Sequence changes in a nanobody against a Rhodobacterales head-tail adaptor protein

The target is a head-tail adaptor protein from Rhodobacterales, or possibly one domain of it: MIRAGNMREQIKFERKTETVQPSGAVQVLWQHEQTMRAELVQESAEAFLSGVERTEDRKVFRLWACDWITTELHLIHDGYTYRIAKVLPIDRLCIELHCVNAVDEVQL

The starting nanobody, numbered sequentially along its chain: QVQLQESGGGVVGPGGSLRLACAFSGRTSGINMIAWFRQTPGEERDFVAAIFSRSGRPSYGDFVEGRFTITRDNAKNTVNLQMNFLKPEDTADYYCAAIRGDSPLEESLYWGQGTQVTVSS

The two are predicted to dock like this:
């Protein structure tokens, strides 16, 4: 039994959109799909090394089941972008998203 | 905000059928799914069935065993629960709920007032 009271985290979903530019180049944009509330049920320890290409940061979110969430979307939590590795049903009303940090690069 | 009104409850004999309706109105965009629950006095509400807003895919509680069917009528903004082969243990108050997955903590579930189903010999 899952209670809405545990879903305190705000997460945002983005969908990839590709367009062909006049030059013939393909432009890739990640556009906001929707914001959801979720429970953060697990996160892994990670090494914190400035300027180092990352080891993976992992989080598991639990939220109300959605029929539009797939592994093709990105998830934004606390300003960090995650890819969705798995979408797992927990019961008839809720799912878990197993997420891995998708972009962990030094900003220029 | 979304408003929910159940109807269709009543008294039937064992093996009978009833069709419950949940009319929803008001702020209906953003609803993740509409679900039916039931409750007997002194117990927690049990999941009966749900239907997802975008896909229309149904989901059912184990005790349903193929006897109930949840459907959606988008033109009337209703979700219906067809209940067949009713048993005395199906006697309960039946509630519909709207689930908004994008809402803050205490604003994700919205309940109707309920409709009583009684299955008596």
């Amino acid at each position: 039994m899952i209670r809405a009271g545990n879903m305190r985290e705000q997460i945002k979903f983005e969908r990839k959109t590709e367009t062909v530019q006049p030059s013939g180049a393909v432009q890739v944009l990640w556009q906001h799909e929707q914001t959801m509330r979720a429970e953060l049920v697990q996160e892994s320890a990670e090494a914190f090394l400035s300027g180092v290409e990352r080891t993976e940061d992992r989080k598991v979110f639990r939220l109300w089941a959605c029929d539009w969430i797939t592994t093709e979307l990105h998830l934004i939590h606390d300003g960090y972008t995650y890819r969705i590795a798995k979408v797992l049903p927990i019961d008839r009303l809720c799912i878990e998203l197993h997420c891995v940090n998708a972009v962990d690069e030094v900003q220029l | 905000q979304v408003q929910l009104q159940e109807s269709g409850g009543g008294v039937v004999g064992p093996g009978g059928s009833l069709r419950l309706a949940c009319a929803f109105s008001g702020r209906t965009s953003g609803i993740n799914m509409i679900a039916w629950f039931r409750q007997t006095p002194g117990e927690e509400r049990d999941f009966v069935a749900a239907i997802f807003s975008r896909s229309g895919r149904p989901s059912y509680g184990d005790f349903v065993e193929g006897r109930f069917t949840i459907t959606r009528d988008n033109a009337k903004n209703t979700v219906n629960l067809q209940m067949n082969f009713l048993k005395p243990e199906d006697t309960a108050d039946y509630y519909c709920a709207a689930i908004r997955g994008d809402s803050p903590l205490e604003e994700s579930l919205y309940w109707g007032q309920g409709t009583q189903v009684t299955v008596s010999s």

All structures and outcomes here come from computer predictions of the complex, not from measurements.

1. Ser55Gly + Ile99Phe. The nanobody's Ser55, in CDR2, lies against target Asp67 and hydrogen bonds to it through both backbone and side chain. Its CDR3 residue Ile99 rests on target Trp64 and Leu93. The variant is predicted to bind worse, so the starting sequence remains the working design. No reliable pose emerges. Losing the serine hydroxyl or crowding a ring into the hydrophobic patch could each be responsible.

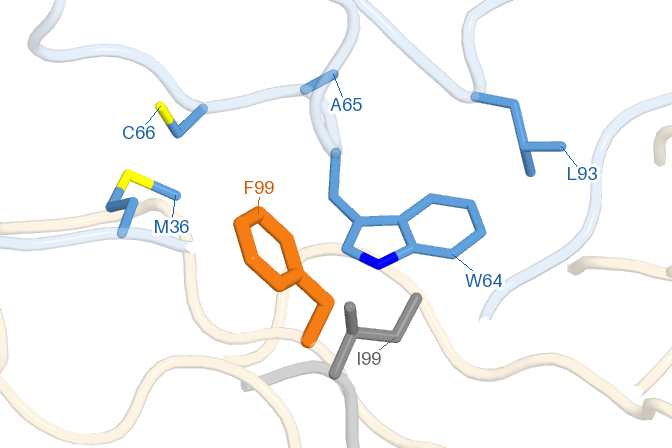
Nanobody change Ile99Phe near target Trp64 and Leu93, with the old side chain gray, the new one orange and target residues blue. In every panel, a dashed line is a polar contact in that particular model; the text goes by what most predictions agree on, which may be fewer bonds.

2. Leu109His. In CDR3, Leu109 leans on target Trp64. Computed binding goes down, and leucine stays. The complex is too uncertain to read contacts from, but a polar imidazole is plausibly a poorer partner for this tryptophan than an aliphatic side chain.

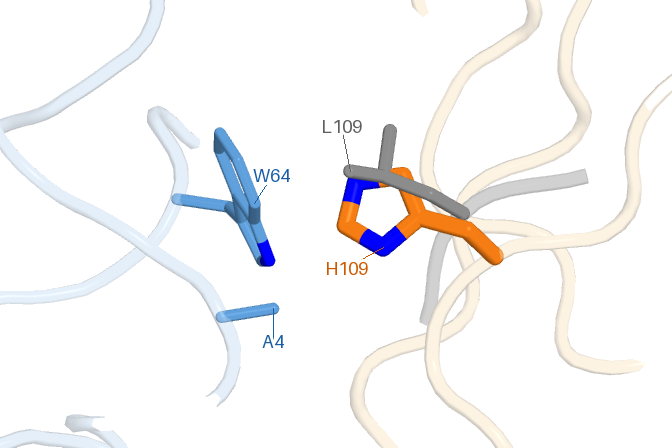
Leu109His beside target Ala4 and Trp64.

3. Leu105Gly. The CDR3 residue Leu105 sits against target Ala4. This variant ranks better and becomes the working design. Gly105 forms a backbone-to-backbone hydrogen bond with target Met7, and the neighbouring nanobody Pro104 now meets target Arg37. Glycine's small size and flexibility probably let the loop settle closer to the target's N-terminal segment.

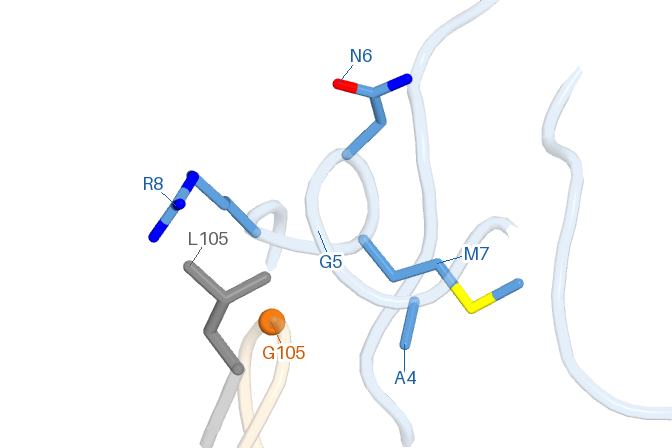
Leu105Gly along the target stretch from Ala4 to Arg8.

4. Ser55His + Gly105Tyr. On the nanobody, Ser55 hydrogen bonds to target Asp67, and Gly105 to the backbone of target Met7. Predicted binding is much weaker, and neither change is kept. There is no dependable pose. Both changes put a ring where a small residue approaches the target, so crowding at either site is a reasonable guess.

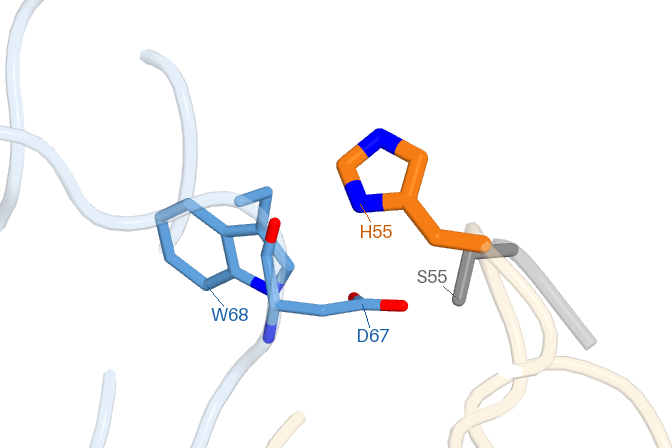
Ser55His next to target Asp67 and Trp68.

5. Ser103Leu + Glu106Asp + Leu109Ile. All three are in CDR3. Ser103 only grazes target Met7 and Arg37, Glu106 brushes target Ala4 and Gly5, and Leu109 contacts target Trp64. The combination is predicted to be advantageous and is carried forward. Leu103 and Asp106 remain peripheral, while Ile109 reaches target Ile2 as well as Trp64, and framework Glu44 meets target Met1. Wider coverage of the target's N-terminus may explain the gain, though no single change can be credited.

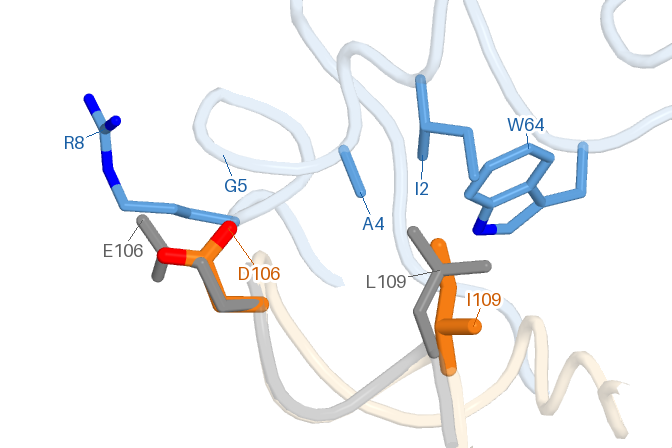
Leu109Ile + Glu106Asp with target Ile2, Ala4, Gly5 and Trp64.

6. Phe52Val + Arg54Trp + Leu103Gly. In CDR2, Phe52 covers target Ala65 and Asp67. Nanobody Arg54 has a salt bridge to target Glu33, a hydrogen bond to Gln34 and contact with Trp68, although it sits near the target's like-charged Arg15. Leu103 of CDR3 skims target Met7 and Arg37. The variant ranks far worse and is dropped. With no credible pose, I would suspect the loss of the CDR2 ring and charge, but extra flexibility in CDR3 could contribute.

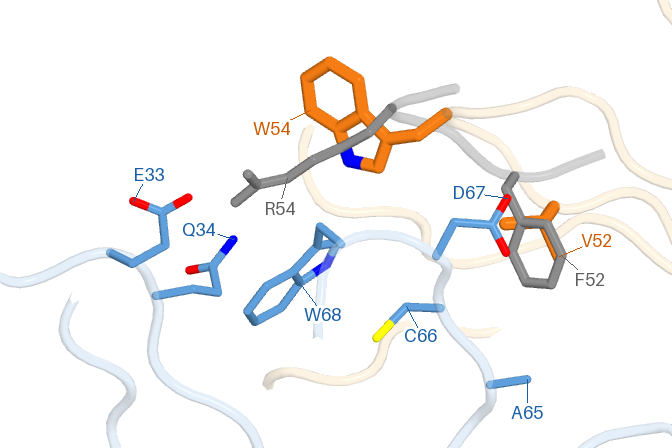
Arg54Trp + Phe52Val facing target Glu33, Gln34, Ala65, Asp67 and Trp68.

7. Ile99Val + Gly105Asn. In CDR3, Ile99 touches target Trp64, and Gly105 bonds to the backbone of target Met7. The pair is predicted to bind worse, so the working design stands. Val99 still touches the tryptophan, while Asn105 lies against target Asn6 and Met7 and hydrogen bonds to the latter's backbone. These contacts do not explain the decline.

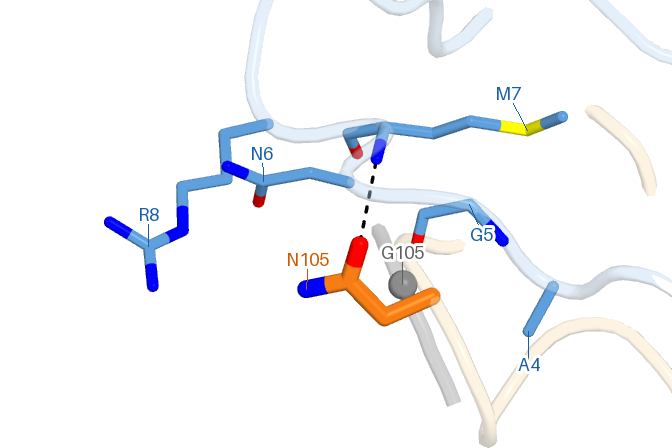
Gly105Asn beside target Gly5, Asn6 and Met7.

8. Pro104Phe. The nanobody's Pro104 rests against target Arg37. Predicted binding is weaker, and proline is retained. Phenylalanine spreads over target Met7, Arg8 and Arg37, but nanobody Gly105 loses its backbone bond to Met7, and framework Glu44 leaves target Met1. Proline may hold a loop shape that is worth more than the added packing.

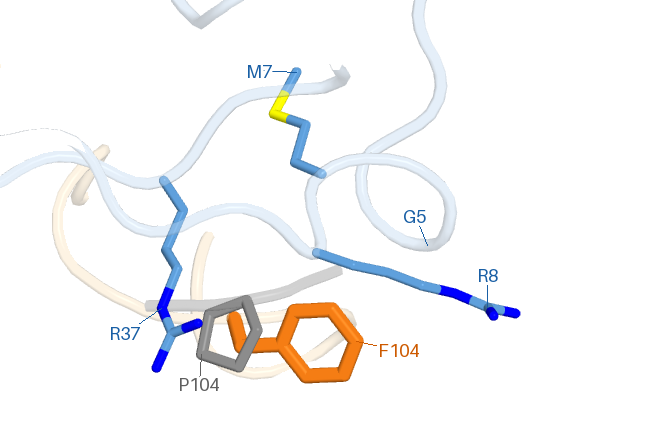
Pro104Phe among target Met7, Arg8 and Arg37.

9. Gly101Asn + Ile109Leu. Gly101 of CDR3 pairs its backbone with that of target Arg37, while Ile109 contacts target Ile2 and Trp64. Computed binding goes up, and both changes enter the working design. Asn101 keeps the backbone bond and adds packing against target Met36 and Trp64, while the restored Leu109 sits on target Ile2. Elsewhere, nanobody Arg57 gains a salt bridge to target Asp67, Glu44 loses target Met1, and Arg54 loses its hydrogen bond to target Gln34. Asparagine plausibly fills space that glycine leaves empty, though the two changes are not separated here.

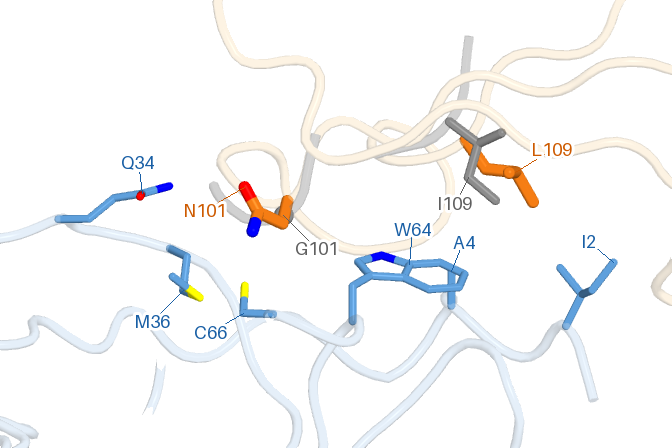
Gly101Asn + Ile109Leu with target Ile2, Met36 and Trp64.

10. Asp102Gln. In CDR3, Asp102 makes only glancing contact with target Thr35, Met36 and Arg37. The change is predicted to be very damaging and is discarded. No trustworthy pose results, and the old contacts hardly account for so large an effect. The negative charge may complement target Arg37, or aspartate may support the loop's turn.

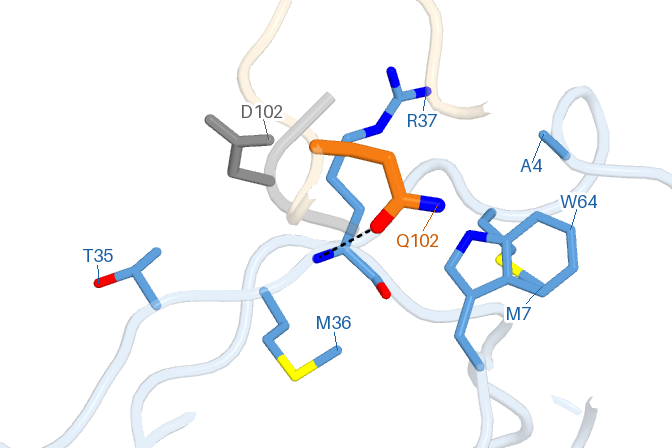
Asp102Gln near target Thr35, Met36 and Arg37.

11. Arg57Ser + Gly105Leu. Arg57 of CDR2 forms the salt bridge with target Asp67, and Gly105 of CDR3 bonds to target Met7. This variant ranks worse and is set aside. Ser57 scarcely reaches the aspartate. Leu105 shifts its backbone bond to target Asn6 and contacts Asn6, Met7 and Trp64. Nanobody Asp106 gains a salt bridge to target Arg8, but framework Phe37 and Trp111 come off target Ile2. Either the lost CDR2 charge pair or the altered seating could be the cost.

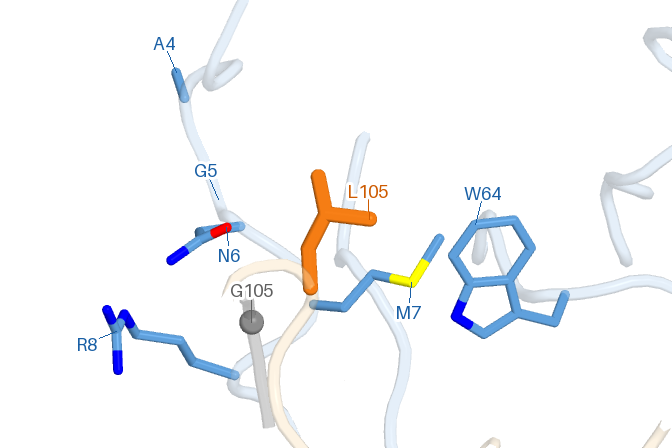
Gly105Leu with target Asn6, Met7 and Trp64.

12. Asn101Ile + Gly105Asp. The nanobody's Asn101 lies against target Met36 and Trp64 and bonds to the Arg37 backbone, while its Gly105 bonds to target Met7. Computed binding goes down sharply, so neither change survives. Ile101 touches target Gln34, Met36, Trp64 and Cys66 but lacks the backbone bond. Asp105 hydrogen bonds to the target backbone at Gly5, Asn6 and Met7. Nanobody Met33, Phe37 and Arg57 lose their contacts with target Trp64, Ile2 and Asp67, respectively. The local gains seem to come at the expense of the wider interface.

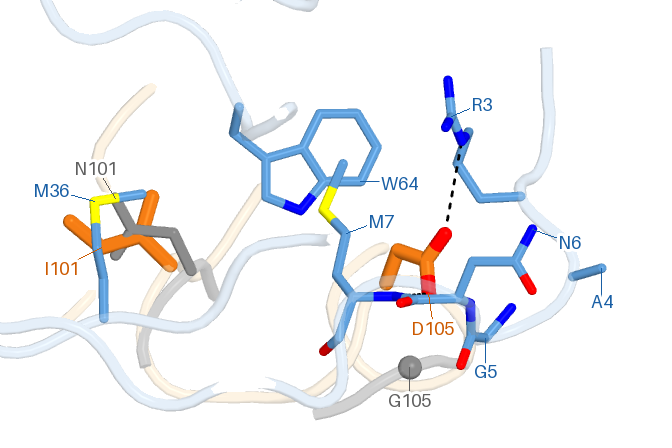
Asn101Ile + Gly105Asp near target Gly5, Asn6, Met7, Met36 and Trp64.

13. Asn101Trp. This replaces only the CDR3 asparagine that contacts target Met36, Trp64 and Arg37. The variant is predicted to bind far worse, and asparagine stays. Trp101 preserves the backbone bond and lies on target Gln34 and Met36, but no longer on Trp64. Nanobody Ile99 picks up target Leu93, while framework Trp111 loses target Ile2. The indole is probably too big for the space asparagine occupies.

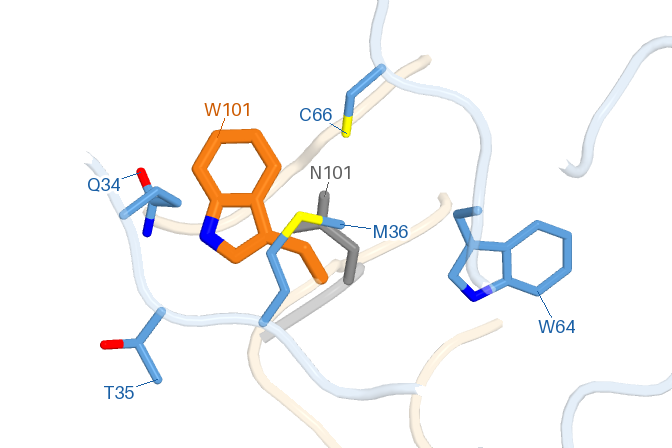
Asn101Trp beside target Gln34, Met36 and Trp64.

14. Asn101His. The same nanobody asparagine, set against target Met36 and Trp64 and bonded to Arg37, becomes a smaller, polar ring. Predicted binding is far weaker, and the change is not adopted. His101 keeps the backbone bond, contacts target Gln34 and Met36, and even hydrogen bonds to Gln34. Yet it misses target Trp64, and framework Trp111 again leaves target Ile2. This suggests that fit matters more here than an extra hydrogen bond.

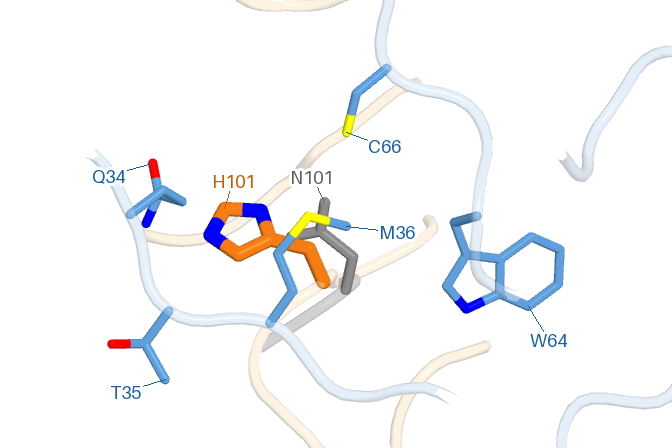
Asn101His beside target Gln34, Met36 and Trp64.

15. Asn32Met. In CDR1, Asn32 hydrogen bonds to the backbone of target Ala65. The variant ranks much worse, leaving the working design as it is. Methionine only brushes target Gln34 and Cys66, and nanobody Met33 and Trp111 lose target Trp64 and Ile2, respectively. The amide likely provides an anchor that a nonpolar side chain cannot replace.

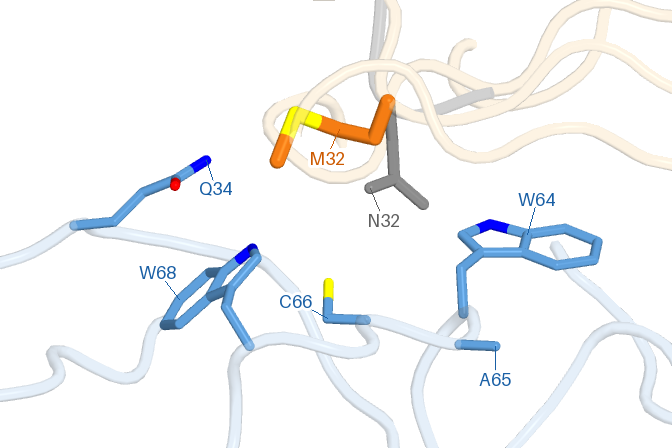
Asn32Met near target Gln34, Ala65 and Cys66.

16. Gly105Trp. Nanobody Gly105 meets target Met7 backbone to backbone. Tryptophan is predicted to be highly damaging, and glycine remains. The new ring contacts target Met7, Arg62, Leu63, Trp64 and Cys94, but the backbone bond disappears. Nanobody Pro104 also leaves target Arg37, and framework Phe37 and Trp111 leave target Ile2. Making room for the ring apparently displaces the loop.

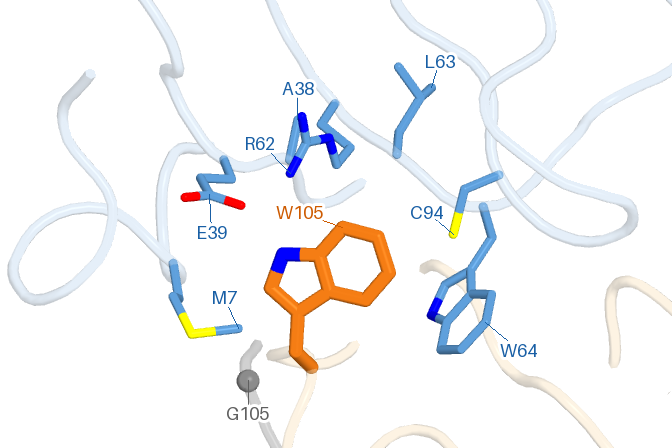
Gly105Trp among target Met7, Arg62, Leu63, Trp64 and Cys94.

17. Pro104Gln + Asp106Gln. In CDR3, Pro104 now rests on target Arg8 and Arg37, and Asp106 hydrogen bonds to the backbone of target Gly5. Computed binding falls steeply, and both changes are dropped. The nanobody cannot be placed with confidence. Losing proline's rigidity, or a negative charge near the target's arginines, might be the cause.

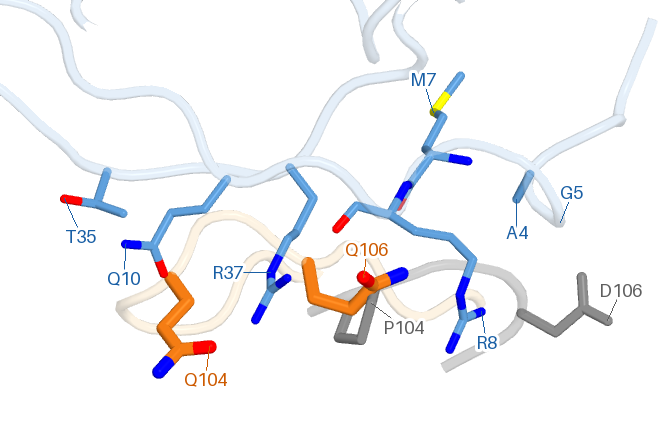
Pro104Gln + Asp106Gln laid onto the working design's pose, near target Gly5, Arg8 and Arg37.

18. Arg57His + Pro104Asp + Asp106Gln. On the nanobody, Arg57 pairs with target Asp67, Pro104 contacts target Arg8 and Arg37, and Asp106 bonds to target Gly5. This set is predicted to bind much worse and is not kept. The pose is unreliable, so blame cannot be divided. Placing an acid by the target's arginines evidently does not offset whatever is lost.

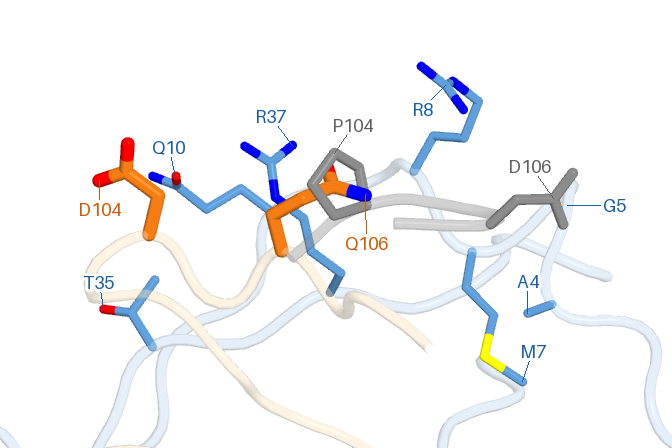
Pro104Asp + Asp106Gln superimposed on the working design's pose, with target Gly5, Arg8 and Arg37.

19. Pro104Trp + Gly105Asp. These CDR3 neighbours supply the packing against target Arg8 and Arg37 and the backbone bond to target Met7. The variant ranks far worse and is discarded. No convincing pose is available, but proline and glycine have unusual backbone preferences, so replacing both probably reshapes the turn.

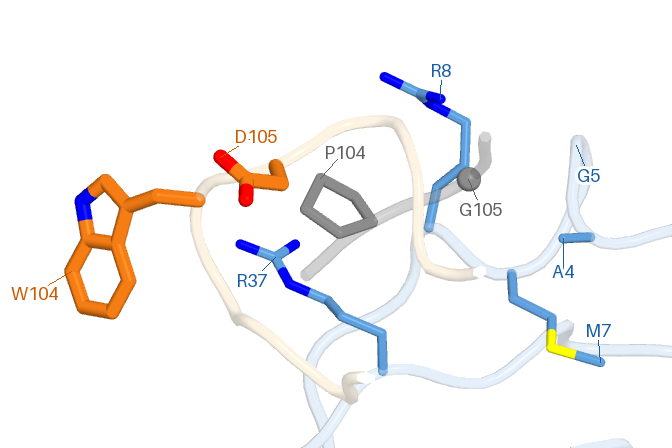
Gly105Asp + Pro104Trp overlaid on the working design's pose, near target Met7, Arg8 and Arg37.

The best design overall is variant 9, which differs from the start by Gly101Asn + Ser103Leu + Leu105Gly + Glu106Asp. It ranks far better than the starting nanobody, although its predicted interface is only moderately confident.

Final sequence: QVQLQESGGGVVGPGGSLRLACAFSGRTSGINMIAWFRQTPGEERDFVAAIFSRSGRPSYGDFVEGRFTITRDNAKNTVNLQMNFLKPEDTADYYCAAIRNDLPGDESLYWGQGTQVTVSS

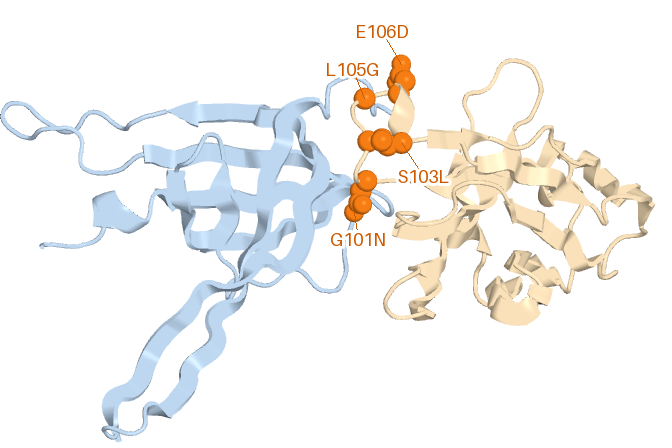
The whole final complex, with the target pale blue, the nanobody pale orange and the side chains that differ from the start as orange spheres.

For this target, the predictions favor a CDR3 that brings its own backbone up to target Met7 and Arg37. Glycine at nanobody position 105 is the clearest preference: it improves predicted binding on its own, and every variant replacing it ranks worse. Proline is favored at 104 and aspartate at 102, despite the latter's slight contact. Position 101 suits a compact asparagine that reaches target Met36 and Trp64 while keeping the backbone bond. The individual value of Leu103 and Asp106 is unresolved.

The modelled hydrophobic contact centres on target Ile2, Trp64 and Leu93, which are covered by nanobody Met33, Phe37, Phe47, Ile99, Trp111 and an aliphatic residue at 109. Around it, the predictions favor the amide of nanobody Asn32 against the backbone of target Ala65. They also support keeping CDR2's Phe52, Ser55 and Arg57 around target Asp67 and its Arg54 opposite target Glu33, though these are only ever changed in combination. The salt bridge from framework Asp62 to target Arg92 is present at both start and finish but is untested.

The predictions argue against rings at nanobody positions 101, 104 and 105, histidine at 109, and methionine in place of the amide at 32. Larger CDR3 side chains often touch more of the target while contacts elsewhere slip away, so judge each change by what happens across the whole interface.